The binder covered a stretch of helical surface and adjoining loops on the fungal NADH dehydrogenase [ubiquinone] 1 beta subcomplex subunit 7, where aromatic side chains lay among polar and charged ones.

Target sequence: MSVPATQATESEMAKARLPIEYRDVCSKMLISLNKCRGETFYLPWKCENERHEYEKCQYDDFKRRAAAKKAQDEE

The starting design was a 79-residue minibinder: NNSKSTKIKILIIGLIEQIEKIIELQQKLNELEKKNKKGKKDDDEQEKIQFLIKLEIKEQILVIAQIIQEIKEEVEEDD

Predicted structure:
């Protein structure tokens, strides 16, 4: 059972009430980001470190998925 | 009583700031899309920037839902 360090456990996702669409390999970082935003009154210039980590994870995952889909379509 | 009212007020302020951020992000995305038509050599970097802006907009929508949920819970306790 290999769960990336960026993915939240089932318990963490349930506690955060993440929608199914957000329950991916980056979910731990999203939970941290949402918690930080709540603590800083959702100000857009706060939580930049958490936002950067989450968005980097999502972009890397997006590129990974795009490469896999491209390979699938060519076969 | 005052603590609960203050918390609701802070949540509403956060909600307003979040909505204003979404508007700013959408405007920034529109501007980048206009500039993108000038054949940038760095298309990969611009694609990444636009992706991240779109992703942040999606994040803000989720956060807005969380703020609304917190407000509902505070109002329920006020009963």
């Amino acid at each position: 059972m290999s769960v990336p360090a960026t993915q939240a456990t089932e318990s963490e996702m349930a506690k955060a009430r993440l929608p199914i669409e957000y329950r991916d390999v980056c979910s731990k970082m999203l939970i941290s980001l949402n918690k930080c935003r709540g603590e800083t009154f959702y100000l857009p210039w706060k939580c930049e470190n958490e936002r950067h980590e989450y968005e980097k994870c999502q972009y890397d995952d997006f590129k990974r998925r795009a490469a896999a889909k491209k390979a699938q379509d060519e076969e | 009583n005052n603590s609960k009212s203050t918390k609701i007020k802070i949540l509403i302020i956060g909600l307003i700031e979040q909505i204003e951020k979404i508007i700013e992000l959408q405007q920034k995305l529109n501007e980048l899309e206009k500039k993108n038509k000038k054949g940038k050599k760095d298309d990969d970097e611009q694609e990444k920037i636009q992706f991240l802006i779109k992703l942040e907009i999606k994040e803000q929508i989720l956060v807005i839902a969380q703020i609304i949920q917190e407000i509902k819970e505070e109002v329920e306790e006020d009963d």

All structures and binding effects described here were computed, so however plausible they seem, they remain predictions without measurement. Each candidate was made from the current lead, initially the starting design, and compared with it.

## Candidate 1: L62Y

Binder L62, in helix 2, rested against target P19, Y22 and L30. With tyrosine there, predicted affinity was higher. The ring kept all three contacts and added a hydrogen bond to target N34, although binder K58 lost its bond to the backbone of target Y22. Tyrosine probably suited a hydrophobic patch with a polar rim. This became the current lead.

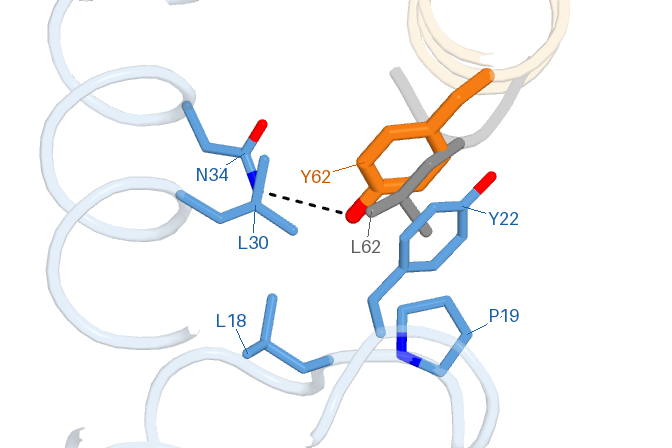
L62Y beside target P19, Y22, L30 and N34, with the old side chain gray, the new one orange and target residues blue. Dashes in these pictures mark polar contacts in a single prediction; the text goes by what most predictions agree on, which may be fewer bonds.

## Candidate 2: F51N and L52F

In helix 2, binder F51 lay against target Q58, Y59 and F62, while L52 only grazed target E55 and Y59. The pair was predicted to impair binding severely. No reliable bound arrangement emerged. Losing a large ring from an aromatic patch was a plausible cause, but the added bulk at 52 could also have contributed.

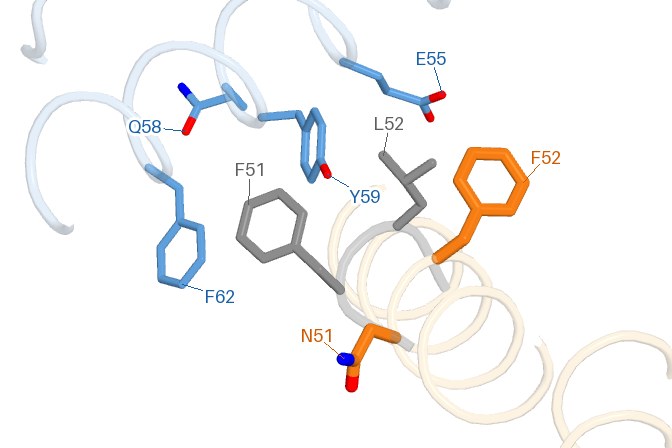
F51N and L52F with target E55, Q58, Y59 and F62.

## Candidate 3: L11I and L55S

Binder L11, in helix 1, touched target Y42, and L55, in helix 2, leaned on target E55 and Q58. This candidate was expected to be a much weaker binder. I11 merely brushed target F41, S55 made no lasting contact, and binder E59 drew away from target E55. Both substitutions gave up nonpolar packing, so either might have been responsible.

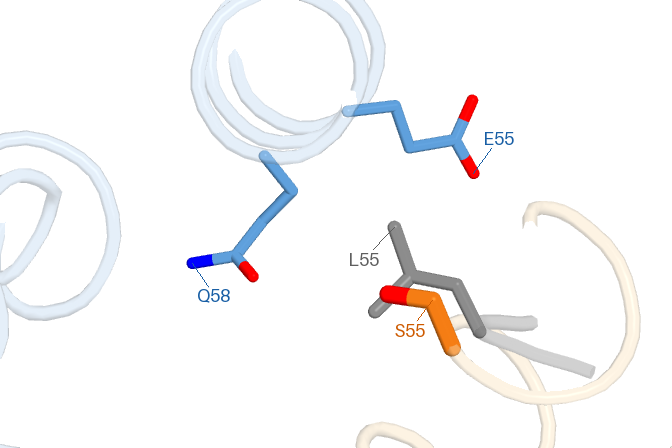
L55S with target E55 and Q58.

## Candidate 4: K7L and Q66N

Binder K7, in helix 1, contacted target F41, while Q66, in helix 2, hydrogen-bonded to target N34 and touched Y42. Predicted affinity was far lower. L7 still met F41 and N66 still met Y42, but the N34 bond disappeared, as did one from binder E70 to Y42. Asparagine may have been too short to reach N34, though its effect was not separated from that of K7L.

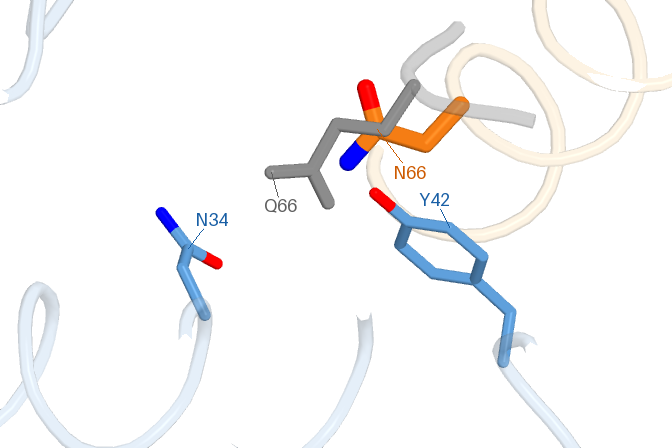
Q66N with target N34 and Y42.

## Candidate 5: Q18Y

From helix 1, binder Q18 formed a hydrogen bond with the backbone of target Y42. Tyrosine was predicted to be tolerated, with no clear gain. It retained a backbone bond and added packing against target Y42 and P44, while binder E70 lost its bond to Y42. Extra contact did not suffice to displace the current lead.

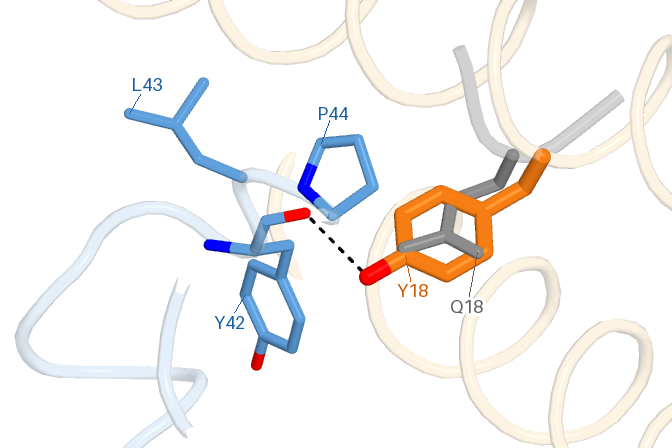
Q18Y with target Y42, L43 and P44.

## Candidate 6: E70K

Binder E70, in helix 2, lay against target Y42 and hydrogen-bonded to it. Reversing the charge left predicted affinity about the same. Lysine had no persistent contact with the target, suggesting that the glutamate's bond contributed little. The substitution was not kept.

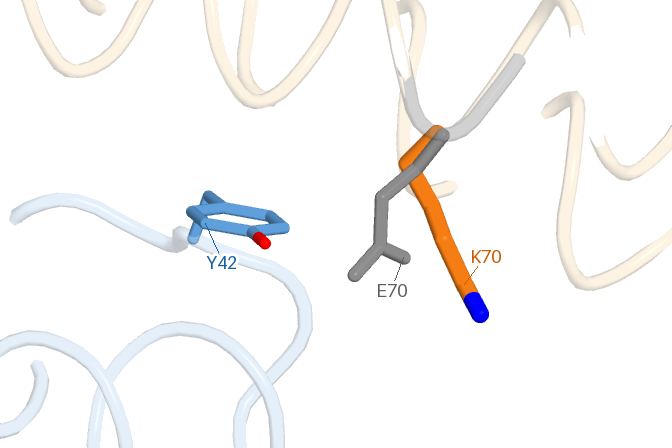
E70K with target Y42.

## Candidate 7: Y62F

Binder Y62 touched target P19, Y22 and L30, and its hydroxyl bonded to N34. Removing that hydroxyl was predicted to be damaging. Phenylalanine kept P19 and Y22 but lost L30 and N34, and binder Q66 also lost its bond to N34. The hydroxyl therefore seemed to position the ring and support a small polar network.

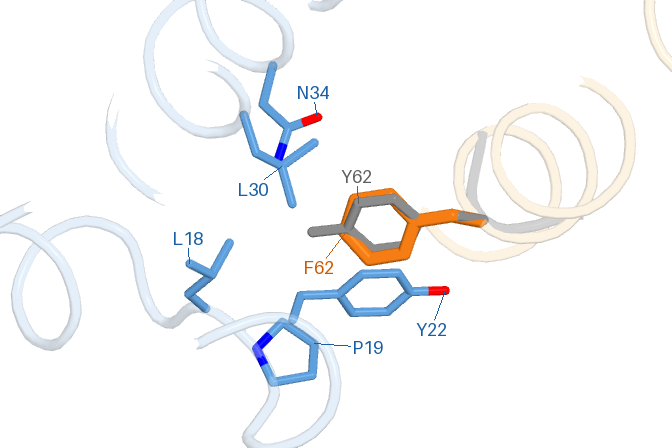
Y62F with target P19, Y22, L30 and N34.

## Candidate 8: Q18N

Binder Q18, bonded to the backbone of target Y42, was shortened by one methylene. The change was predicted to improve binding. Asparagine preserved the bond and also settled against target P44. Since tyrosine had reached P44 without benefit, that contact alone was no explanation; perhaps the compact amide fitted the loop better. This became the current lead.

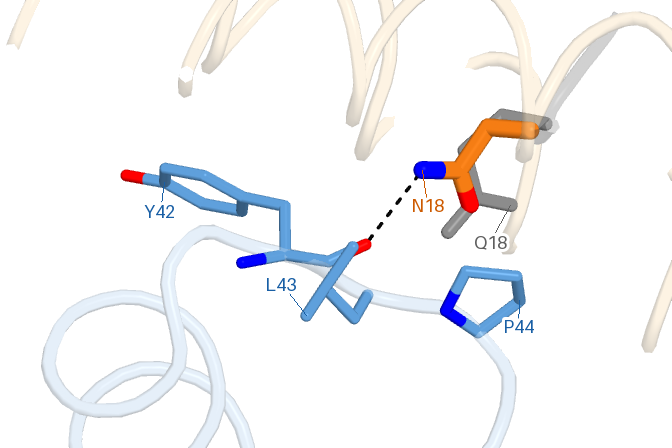
Q18N with target Y42, L43 and P44.

## Candidate 9: E24S

Binder E24, in helix 1, had no regular partner on the target. Serine was predicted to be neutral for binding. It too stayed clear of the target, which probably explained the indifference, and the current lead stood.

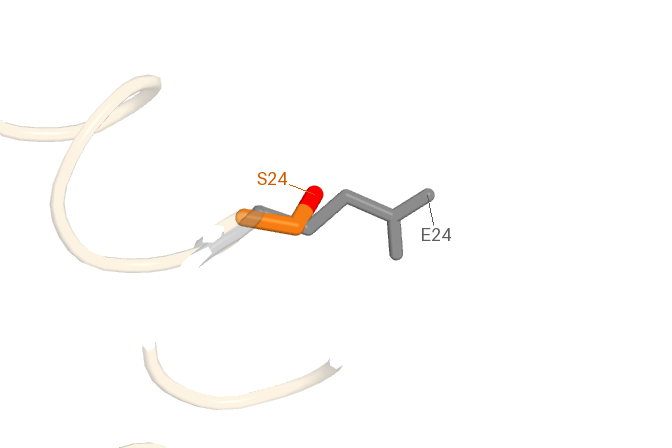
E24S, with no target residue near enough to be drawn.

## Candidate 10: E59Q and E74V

In helix 2, binder E59 formed a salt bridge with target R37 and touched Y54 and the similarly charged E55, whereas E74 made no sustained contact. Together the substitutions were predicted to be advantageous. Q59 hydrogen-bonded to R37 and stayed against Y54, while V74 remained off the interface. Binder E47 gained a salt bridge to target K63, and binder E56 lost one to target R51. Relief of repulsion from E55 was a likely reason, although neither substitution was tested alone. Both entered the current lead.

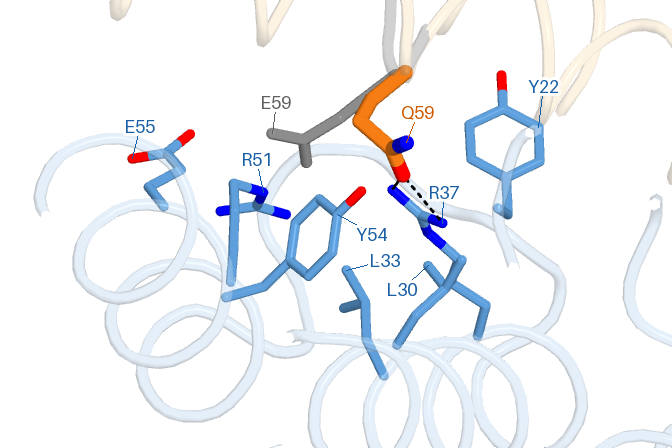
E59Q with target R37, R51, Y54 and E55.

## Candidate 11: E17P

Binder E17, in helix 1, rested on target P44 and W45. Predicted affinity barely moved with proline. Both contacts survived, so they apparently needed no charge. Proline usually strains a helix, but no net penalty showed here. The current lead kept E17.

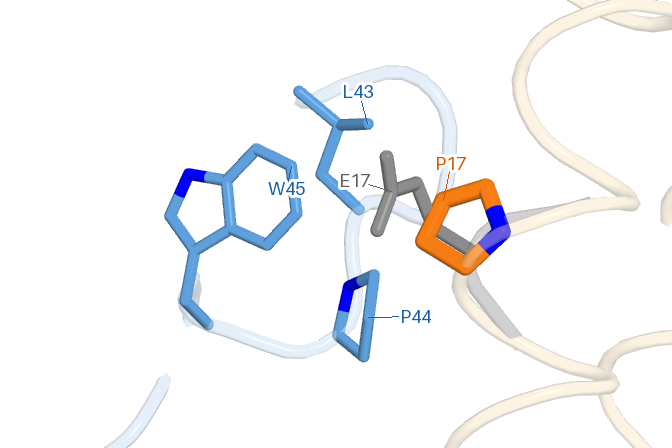
E17P with target L43, P44 and W45.

## Candidate 12: E56D

Binder E56, in helix 2, now sat near the negative charge of target E55. Aspartate was expected to give neither a stronger nor a weaker binder. The shorter side chain still placed a carboxylate close to E55, presumably leaving the electrostatics similar. It was not adopted.

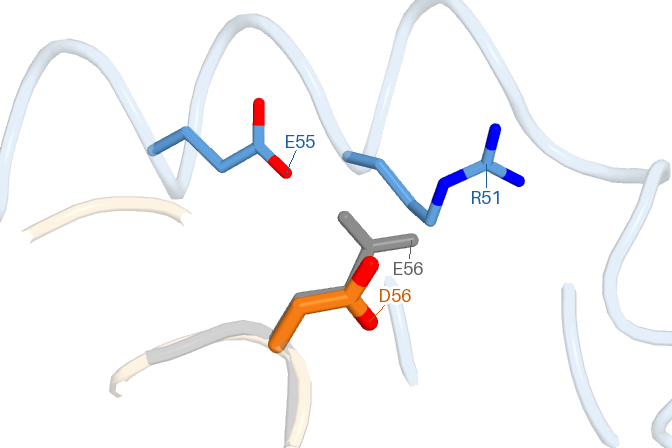
E56D with target R51 and E55.

## Candidate 13: I67V

Binder I67, in helix 2, packed against target Y42. The smaller valine was predicted to be tolerated, without advantage. It still reached Y42, which may have been enough, even though binder K58 lost contact with target Y22 and binder E70 lost its bond to Y42. The current lead was unchanged.

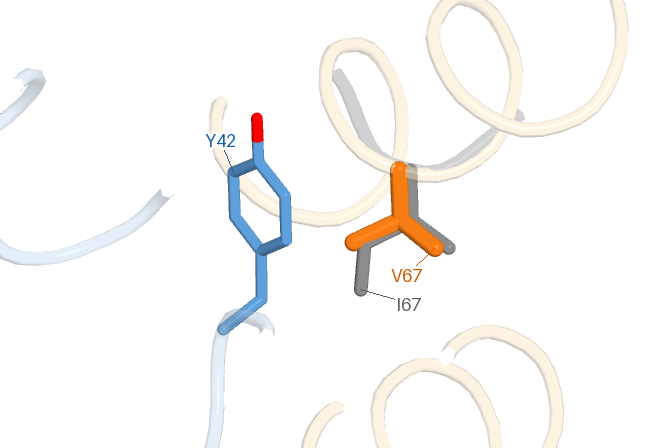
I67V with target Y42.

## Candidate 14: E56R and I67T

Binder E56 lay near target E55, and binder I67 touched target Y42. With both replaced, predicted affinity stayed roughly level. R56 formed a salt bridge with E55 but also pressed against the positive target R51, so attraction and repulsion may have cancelled. T67 kept the Y42 contact, binder L11 gained one with target F41, and binder E70 lost its bond to Y42. Neither substitution was retained.

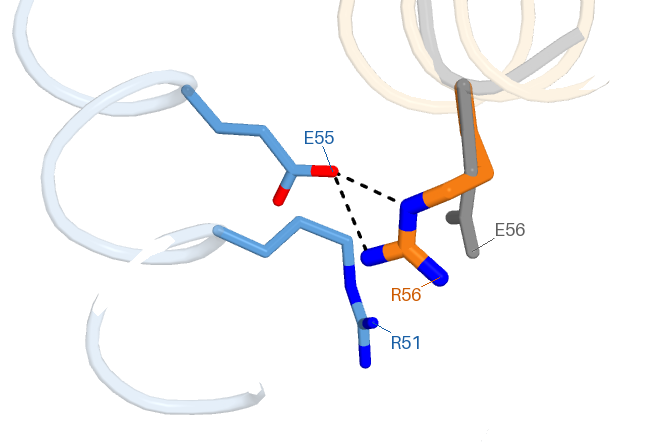
E56R with target R51 and E55.

## Candidate 15: E17Q

Binder E17, lying on target P44 and W45, was exchanged for its neutral amide. This was predicted to have little effect on binding. Glutamine held both contacts, as proline had, again suggesting that charge mattered little here. The current lead remained in place.

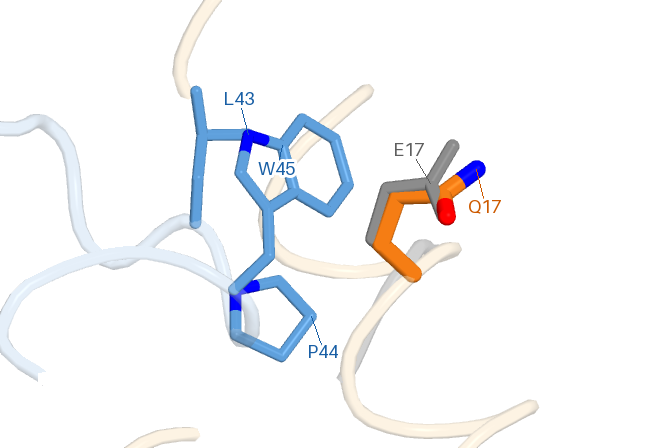
E17Q with target L43, P44 and W45.

## Candidate 16: K21L

Binder K21, in helix 1, leaned against target P44. Leucine gave much the same predicted affinity. It made only glancing contact with P44, implying that this packing was of minor importance, and it was not carried forward.

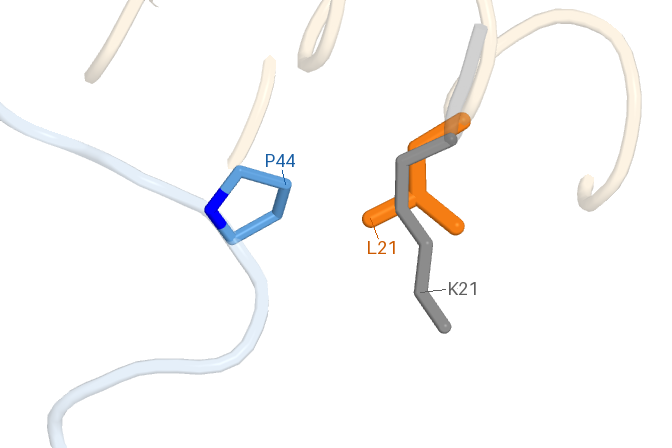
K21L with target P44.

## Candidate 17: Y62K

Binder Y62 spanned target P19, Y22 and L30 and bonded to N34. Lysine in its place was predicted to be highly damaging. It kept Y22 and formed a salt bridge with target E21, but abandoned P19, L30 and N34. Binder Q66 lost its N34 bond and binder N18 left target P44, while binder L55 gained contact with target Y54. A salt bridge apparently could not replace the ring and its hydroxyl.

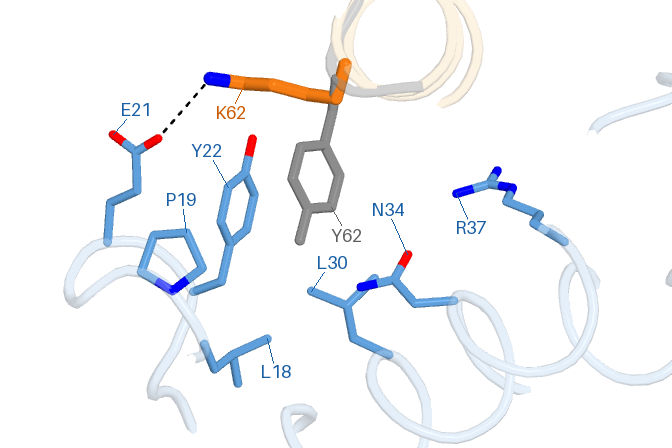
Y62K with target P19, E21, Y22, L30 and N34.

## The final design

The best design overall was candidate 10, carrying L62Y, Q18N, E59Q and E74V. Its interface was modelled with confidence, and its predicted affinity was far higher than that of the starting design.

Final sequence: NNSKSTKIKILIIGLIENIEKIIELQQKLNELEKKNKKGKKDDDEQEKIQFLIKLEIKQQIYVIAQIIQEIKEVVEEDD

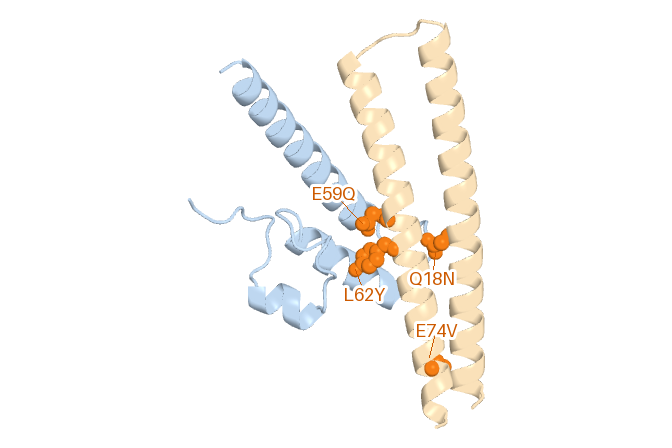
The whole final complex, with the target pale blue, the binder pale orange and side chains that differ from the start as orange spheres.

## What the predictions favored

The clearest preference was for tyrosine at binder position 62, covering target P19, Y22 and L30 while bonding to N34. Leucine, phenylalanine and especially lysine were all predicted to bind less well. At binder position 18, the predictions favored a short amide against the target's Y42 backbone and P44.

Evidence from paired substitutions was less certain. It pointed to a neutral amide at binder position 59, between target R37 and E55, and to keeping an aromatic ring at 51 against target Y59 and F62, leucines at 11 and 55, and a glutamine at 66 long enough to reach target N34. Binder positions 17, 21, 24, 56, 67 and 70 accepted the replacements tried, without predicted gain.

The predictions argued against shrinking the side chains that packed on the target's helical face, breaking the hydrogen bonds to target N34, or trading hydrophobic coverage for a salt bridge.